# Side-chain changes in a minibinder against bacterial ferredoxin

The starting design is a 63-residue minibinder that lays its second and third helices against a mostly helical face of a bacterial ferredoxin.

Target sequence: MQEQLVKISEKMFECQRVCNECFDACLKEDNVQMMAECIRLDRECADICAFASTAITRESALSTDLISLCATICQACGKECEKHEHDHCQRCAKVCLECAELCRNYA

Starting design: QNLAEKYKGKGATLPELNDLMSDVLDHEAALRATDDPEEIKELKENIDWGRAELRKRMKIMMQ

Predicted structure:
């Protein structure tokens, strides 16, 4: 597997983890309604990272298409989470934006 | 199995895209595992349809 794809898949695993952590943490907030968009995007971002890394590992021709979709979703998730001062949102935003940049540089 | 029939009436939500993606990946694996010419032809047709359909539905989801 190409070195660049290894780095991207590893970042996707990290992104999946932080998005799931952020998802759960947001649901424990006093004002869950305020976090609704962050929660929705965390779910989508975690899911696309898991699927894209699977396609990369299985060397599917779909990998490029899924990396492009992953870039879009991770960018949206990172920008939404960046709006919130909670530590879990800031950690998630950093990793999601890093993942989006790696995906864009490849696709 | 004919992917076009299976996904008739399905939409472009992420869970629906994930299901179609999973099916395409499984068909790709089956293609690597077979030397039966008729099975190869069927798998290639389904894979081609599935990839094209995924690209189309991803654009719809992102609108």
């Amino acid at each position: 597997m190409q070195e660049q794809l290894v780095k991207i898949s590893e970042k996707m695993f990290e992104c999946q983890r932080v998005c799931n952590e952020c998802f759960d943490a947001c649901l424990k907030e006093d004002n869950v309604q305020m976090m609704a968009e962050c929660i929705r995007l965390d779910r989508e971002c975690a899911d696309i990272c898991a699927f894209a890394s699977t396609a990369i590992t299985r060397e599917s021709a779909l990998s490029t298409d899924l990396i492009s979709l992953c870039a879009t979703i991770c960018q949206a998730c990172g920008k939404e989470c960046e709006k919130h001062e909670h530590d879990h949102c800031q950690r998630c935003a950093k990793v999601c934006l890093e993942c989006a940049e790696l995906c864009r540089n490849y696709a | 199995q004919n992917l076009a029939e299976k996904y008739k009436g399905k939409g472009a939500t992420l869970p629906e895209l994930n299901d179609l993606m999973s099916d395409v990946l499984d068909h790709e694996a089956a293609l690597r595992a077979t030397d039966d010419p008729e099975e190869i032809k069927e798998l290639k047709e389904n894979i081609d349809w599935g990839r094209a359909e995924l690209r189309k539905r991803m654009k719809i989801m992102m609108q």

The structures and the changes in binding described here are all computed predictions, not measurements.

On binder helix 2, L14 rests on target E44 and D47, while N18, M21, V24 and L25 cover a nonpolar patch formed by target F51, A55, L62 and L66. D26 and the backbone of L25 engage target R58, and E28 hydrogen-bonds to target S60 in a loop.

On binder helix 3, R51 and L54 lean on target L62, and R55 forms a salt bridge with target D65. M58, M61 and M62 gather around target L69. Throughout, residues belong to the binder unless identified as the target's.

## N18→W and E28→S

With N18→W and E28→S, predicted binding is reduced. The first mutation puts a bulky indole where a small amide meets target F51, and the second shortens the side chain that reaches target S60. Crowding or a lost hydrogen bond could be responsible, but the mutant cannot be placed reliably on the target. The start remains the working design.

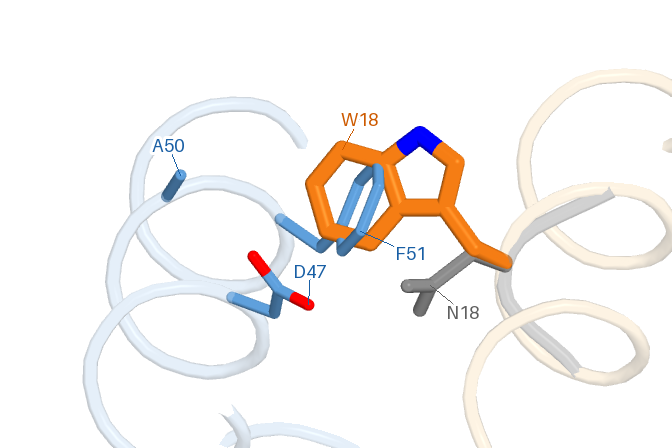
N18→W overlaid on the earlier pose, with the old side chain gray, the new one orange and target D47, A50 and F51 blue. Each close-up shows one of several predicted models, with close polar atoms joined by dashes; some don't hold up in repeat predictions, and the text doesn't count them.

## R51→I and M61→F

Combining R51→I with M61→F strengthens the modelled interaction. Both positions keep their partners: target L62 for I51, and target L69 and I73 for F61. A branched hydrocarbon and an aromatic ring may fit these nonpolar residues better than long, flexible chains do, though their contributions cannot be separated. Helix 2 gains packing, including S22 against target F51, but loses its hydrogen bond and salt bridge to target R58. Both mutations enter the working design.

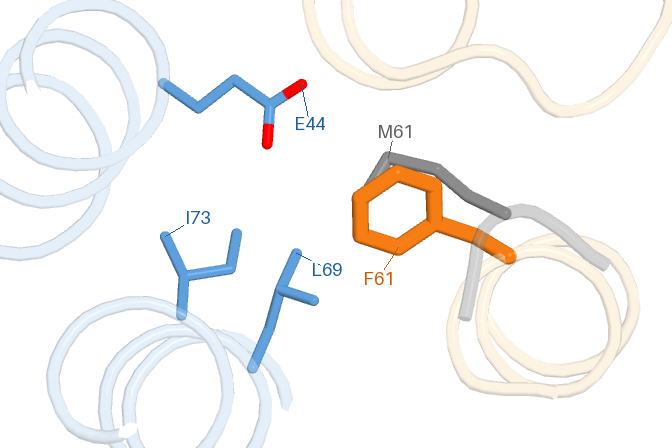
M61→F beside target E44, L69 and I73.

## R55→H and F61→W

Predicted binding falls sharply with R55→H and F61→W. Histidine is shorter than arginine and mostly neutral, so it is unlikely to preserve the salt bridge to target D65. Tryptophan may also be too large for the site on target L69 and I73. Without a dependable pose, both ideas remain untested, and neither mutation is kept.

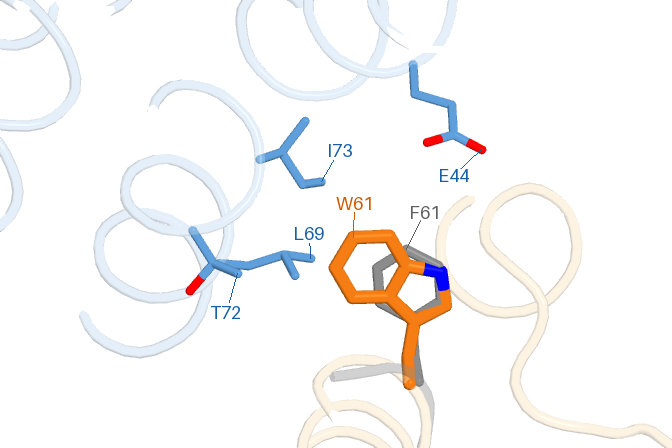
F61→W with target E44, L69, T72 and I73.

## E28→W and R55→N

The mutant carrying E28→W and R55→N has a much weaker modelled interaction. In the working design, E28 hydrogen-bonds to target S60 and the backbone of target A61, while R55 pairs with target D65. The replacements remove both charged groups, plausibly releasing a polar anchor on each helix, although the new pose is uncertain. The pair is dropped.

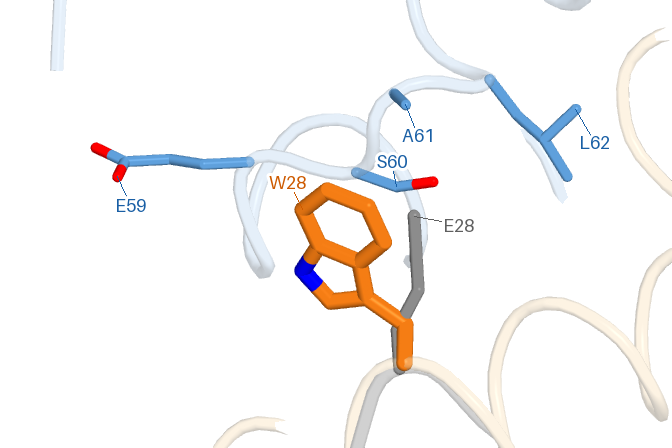
E28→W overlaid on the earlier pose, near target E59, S60, A61 and L62.

## I51→V

I51→V leaves predicted binding essentially unchanged. Valine is one carbon smaller but still touches target L62, suggesting that the extra carbon adds little here. The working design retains I51.

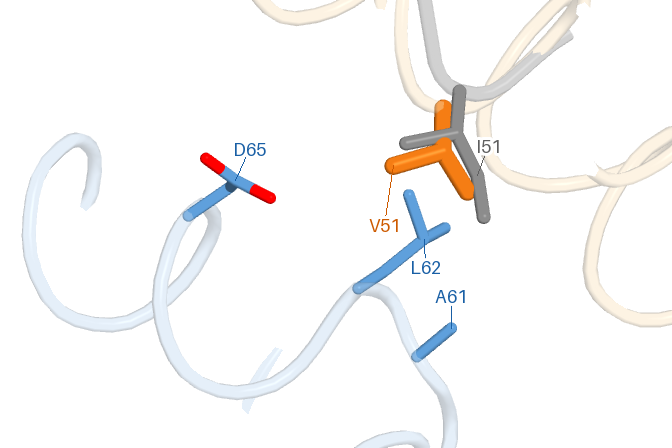
I51→V next to target A61, L62 and D65.

## M58→W

M58→W improves predicted binding. Methionine lies against target D65 and L69, and the broader indole reaches target L66 as well, which may explain the gain. Neighbouring contacts rearrange: M21 leaves target I48 and L66, while L14 trades target I73 for target R43 and D47. W58 is carried forward.

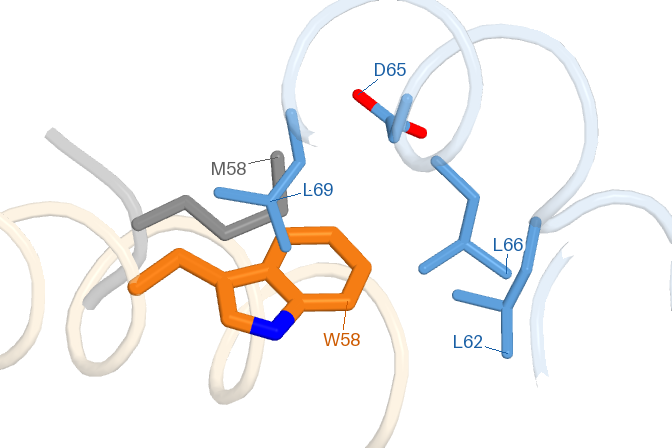
M58→W among target L62, D65, L66 and L69.

## N18→I and L54→S

The modelled interaction gets stronger with N18→I and L54→S. In the working design N18 only grazes target D47, whereas isoleucine settles against target D47, I48 and F51. Serine, meanwhile, gives up leucine's hold on target L62, and M21 picks up target L62 and L66. The new nonpolar packing probably outweighs the loss, but neither mutation is tested alone. Both are adopted.

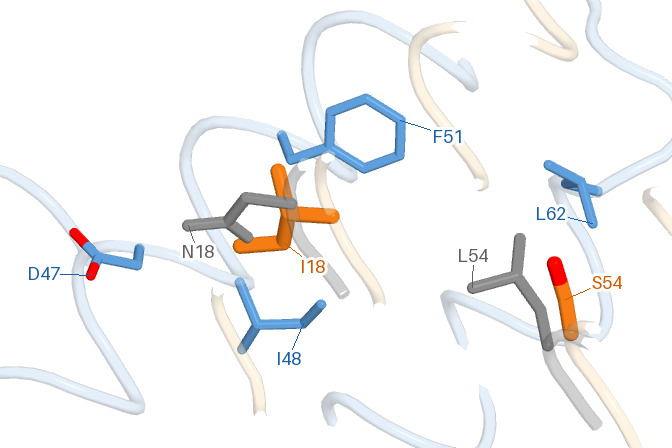
N18→I and L54→S with target D47, I48, F51 and L62.

## D26→R

Reversing a charge with D26→R makes no appreciable difference to predicted binding. The starting salt bridge to target R58 is already absent from the working design, and neither aspartate nor arginine holds a lasting contact. That likely explains the tolerance, and D26 stays.

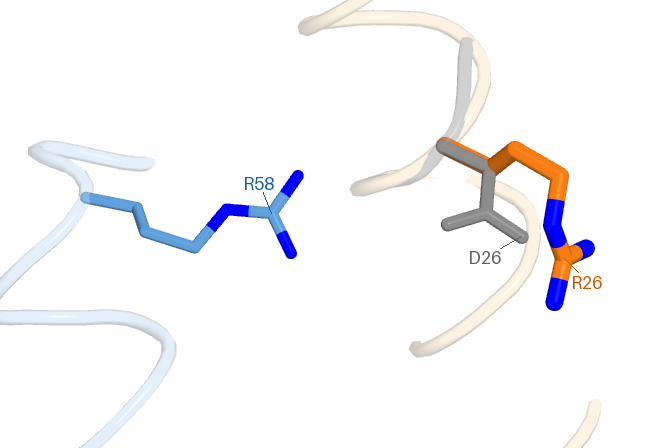
D26→R and target R58.

## V24→R and E28→S

Together, V24→R and E28→S greatly reduce predicted binding. Arginine brings a long, charged chain to the spot where valine meets target L62. Serine probably cannot reproduce glutamate's hydrogen bonds to the target's S60–A61 loop. The mutant has no trustworthy pose to distinguish these effects, and it is set aside.

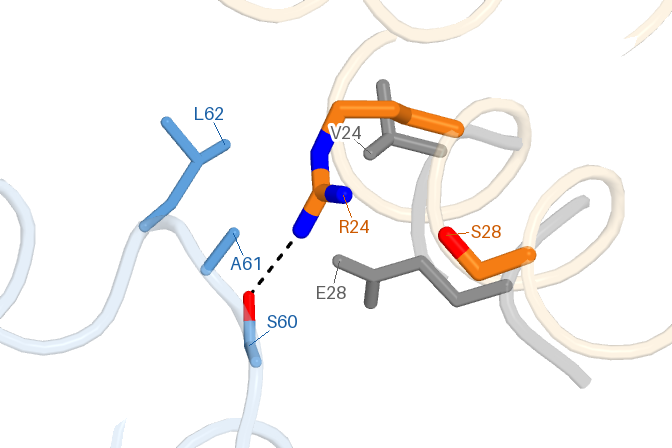
V24→R and E28→S by target S60, A61 and L62.

## L14→H and W58→I

Pairing L14→H with W58→I gives a stronger modelled interaction. Where leucine touches only target E44, histidine lies against target E44, D47 and I48 and hydrogen-bonds to that aspartate. A ring that can donate a hydrogen bond seems well suited to this acidic patch.

I58 keeps tryptophan's contact with target L69 but not with target D65, and F61 now reaches target I48. Both mutations join the working design, although the result does not show that isoleucine itself is preferable to tryptophan.

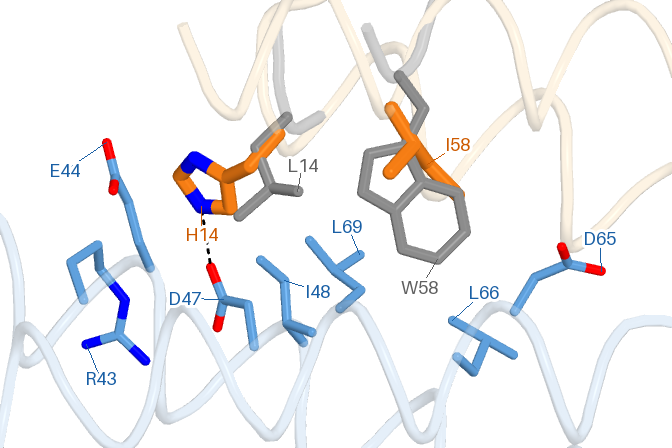
L14→H and W58→I with target R43, E44, D47, I48, D65, L66 and L69.

## H14→N and F61→R

After H14→N and F61→R, predicted binding is reduced. Asparagine hydrogen-bonds to the backbone of target E44 but loses target D47. Arginine forms a salt bridge with target E44 while abandoning phenylalanine's packing on target I48 and L69. The new polar contacts apparently fail to repay those losses, so H14 and F61 remain.

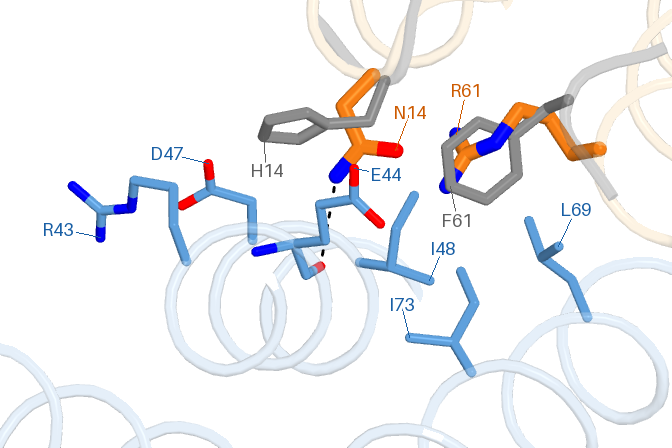
H14→N and F61→R amid target R43, E44, D47, I48, L69 and I73.

## L25→H

L25→H weakens the modelled interaction. Leucine spans target F51, A55, R58 and S60, whereas histidine keeps only the packing on target F51 and hydrogen-bonds to target S60. E28 loses its own bond to that serine, and V24 leaves target L62. Histidine thus seems to exchange one hydrogen bond for another at the cost of nonpolar contact. Leucine is retained.

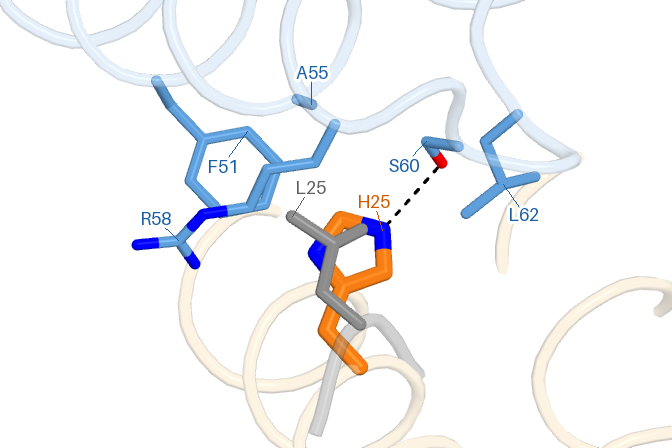
L25→H facing target F51, A55, R58, S60 and L62.

## R55→G and M62→A

Predicted binding declines with R55→G and M62→A. Glycine removes the salt bridge to target D65 and may loosen the helix. Alanine scarcely reaches target L69 and T72, which methionine covers. On the other helix, I18 also loses target I48 and F51. Either truncation could contribute, and neither is carried forward.

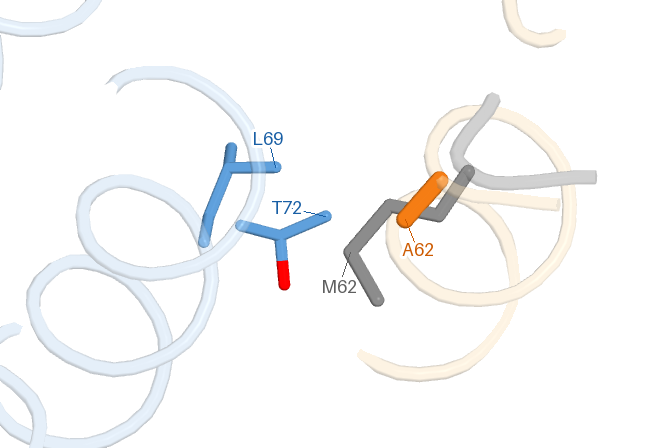
M62→A opposite target L69 and T72.

## M21→V and I58→H

The modelled interaction becomes far weaker with M21→V and I58→H. V21 still meets target F51, L62 and L66, and H58 still meets target L69, so their partners do not explain the drop. Valine may fill the space less well, or histidine may be too polar beside a leucine. Nearby, L25 loses target F51 and R58. The working design is left as it is.

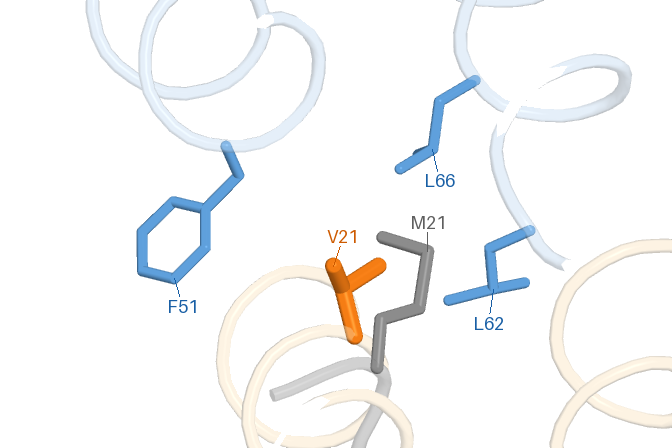
M21→V against target F51, L62 and L66.

## L25→I

With L25→I, predicted binding stays about level. Isoleucine covers the same target residues, F51, A55, R58 and S60, suggesting that either isomer fits. The backbone hydrogen bond to target R58 disappears, while D26 regains its salt bridge there. The working design keeps L25.

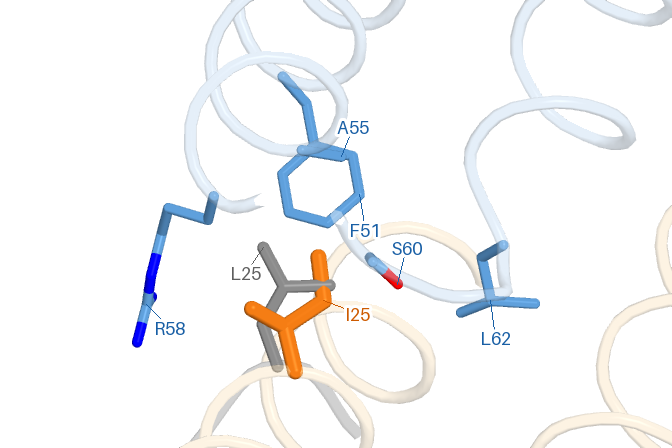
L25→I with target F51, A55, R58, S60 and L62.

## S22→H and S54→N

S22→H and S54→N bring a large reduction in predicted binding. Histidine preserves serine's contact with target F51, and asparagine rests on target L62, which S54 only brushes. Elsewhere, L25 loses its backbone hydrogen bond to target R58, and R55 its packing against target D65. These modest changes do not readily account for so large an effect. Both serines stay.

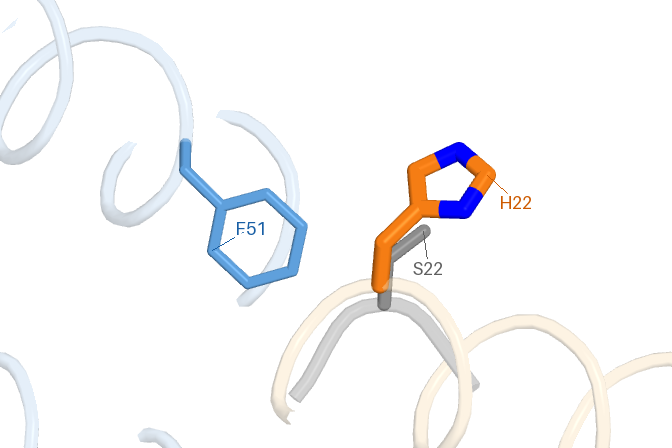
S22→H beside target F51.

## The final design

The best design overall is the one reached with L14→H and W58→I. It differs from the start by L14→H, N18→I, R51→I, L54→S, M58→I and M61→F, and its predicted binding is greatly improved, with a confidently modelled interface.

Final sequence: QNLAEKYKGKGATHPELIDLMSDVLDHEAALRATDDPEEIKELKENIDWGIAESRKRIKIFMQ

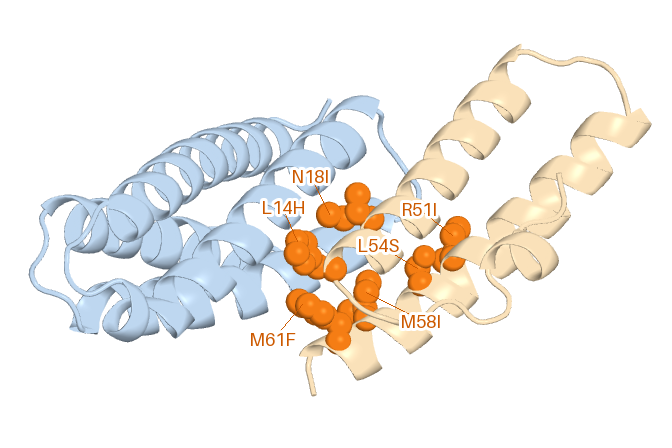
The final complex, with the target pale blue, the binder pale orange and side chains that differ from the start as orange spheres.

## What this target wants from a binder

The predictions favor a nonpolar core over target I48, F51, A55, L62, L66 and L69. Binder helix 2 supplies I18, M21, V24 and leucine or isoleucine at position 25. Helix 3 supplies isoleucine or valine at 51, a hydrophobic residue such as tryptophan or isoleucine at 58, then F61 and M62.

Around that core, they favor matched polar groups: H14 at target D47, E28 at the target's S60–A61 loop, and R55 at target D65. Binder position 26 tolerates either charge.

The modelled interaction suffers in mutants that replace E28 or R55, or that put polar or charged side chains at binder positions 24, 25, 58 or 61. It also suffers in those with tryptophan at 18 or 61, shorter chains at 21 or 62, or larger ones at both 22 and 54. Except for L25→H, these warnings come from paired mutations, so they apply most firmly to the combinations tried.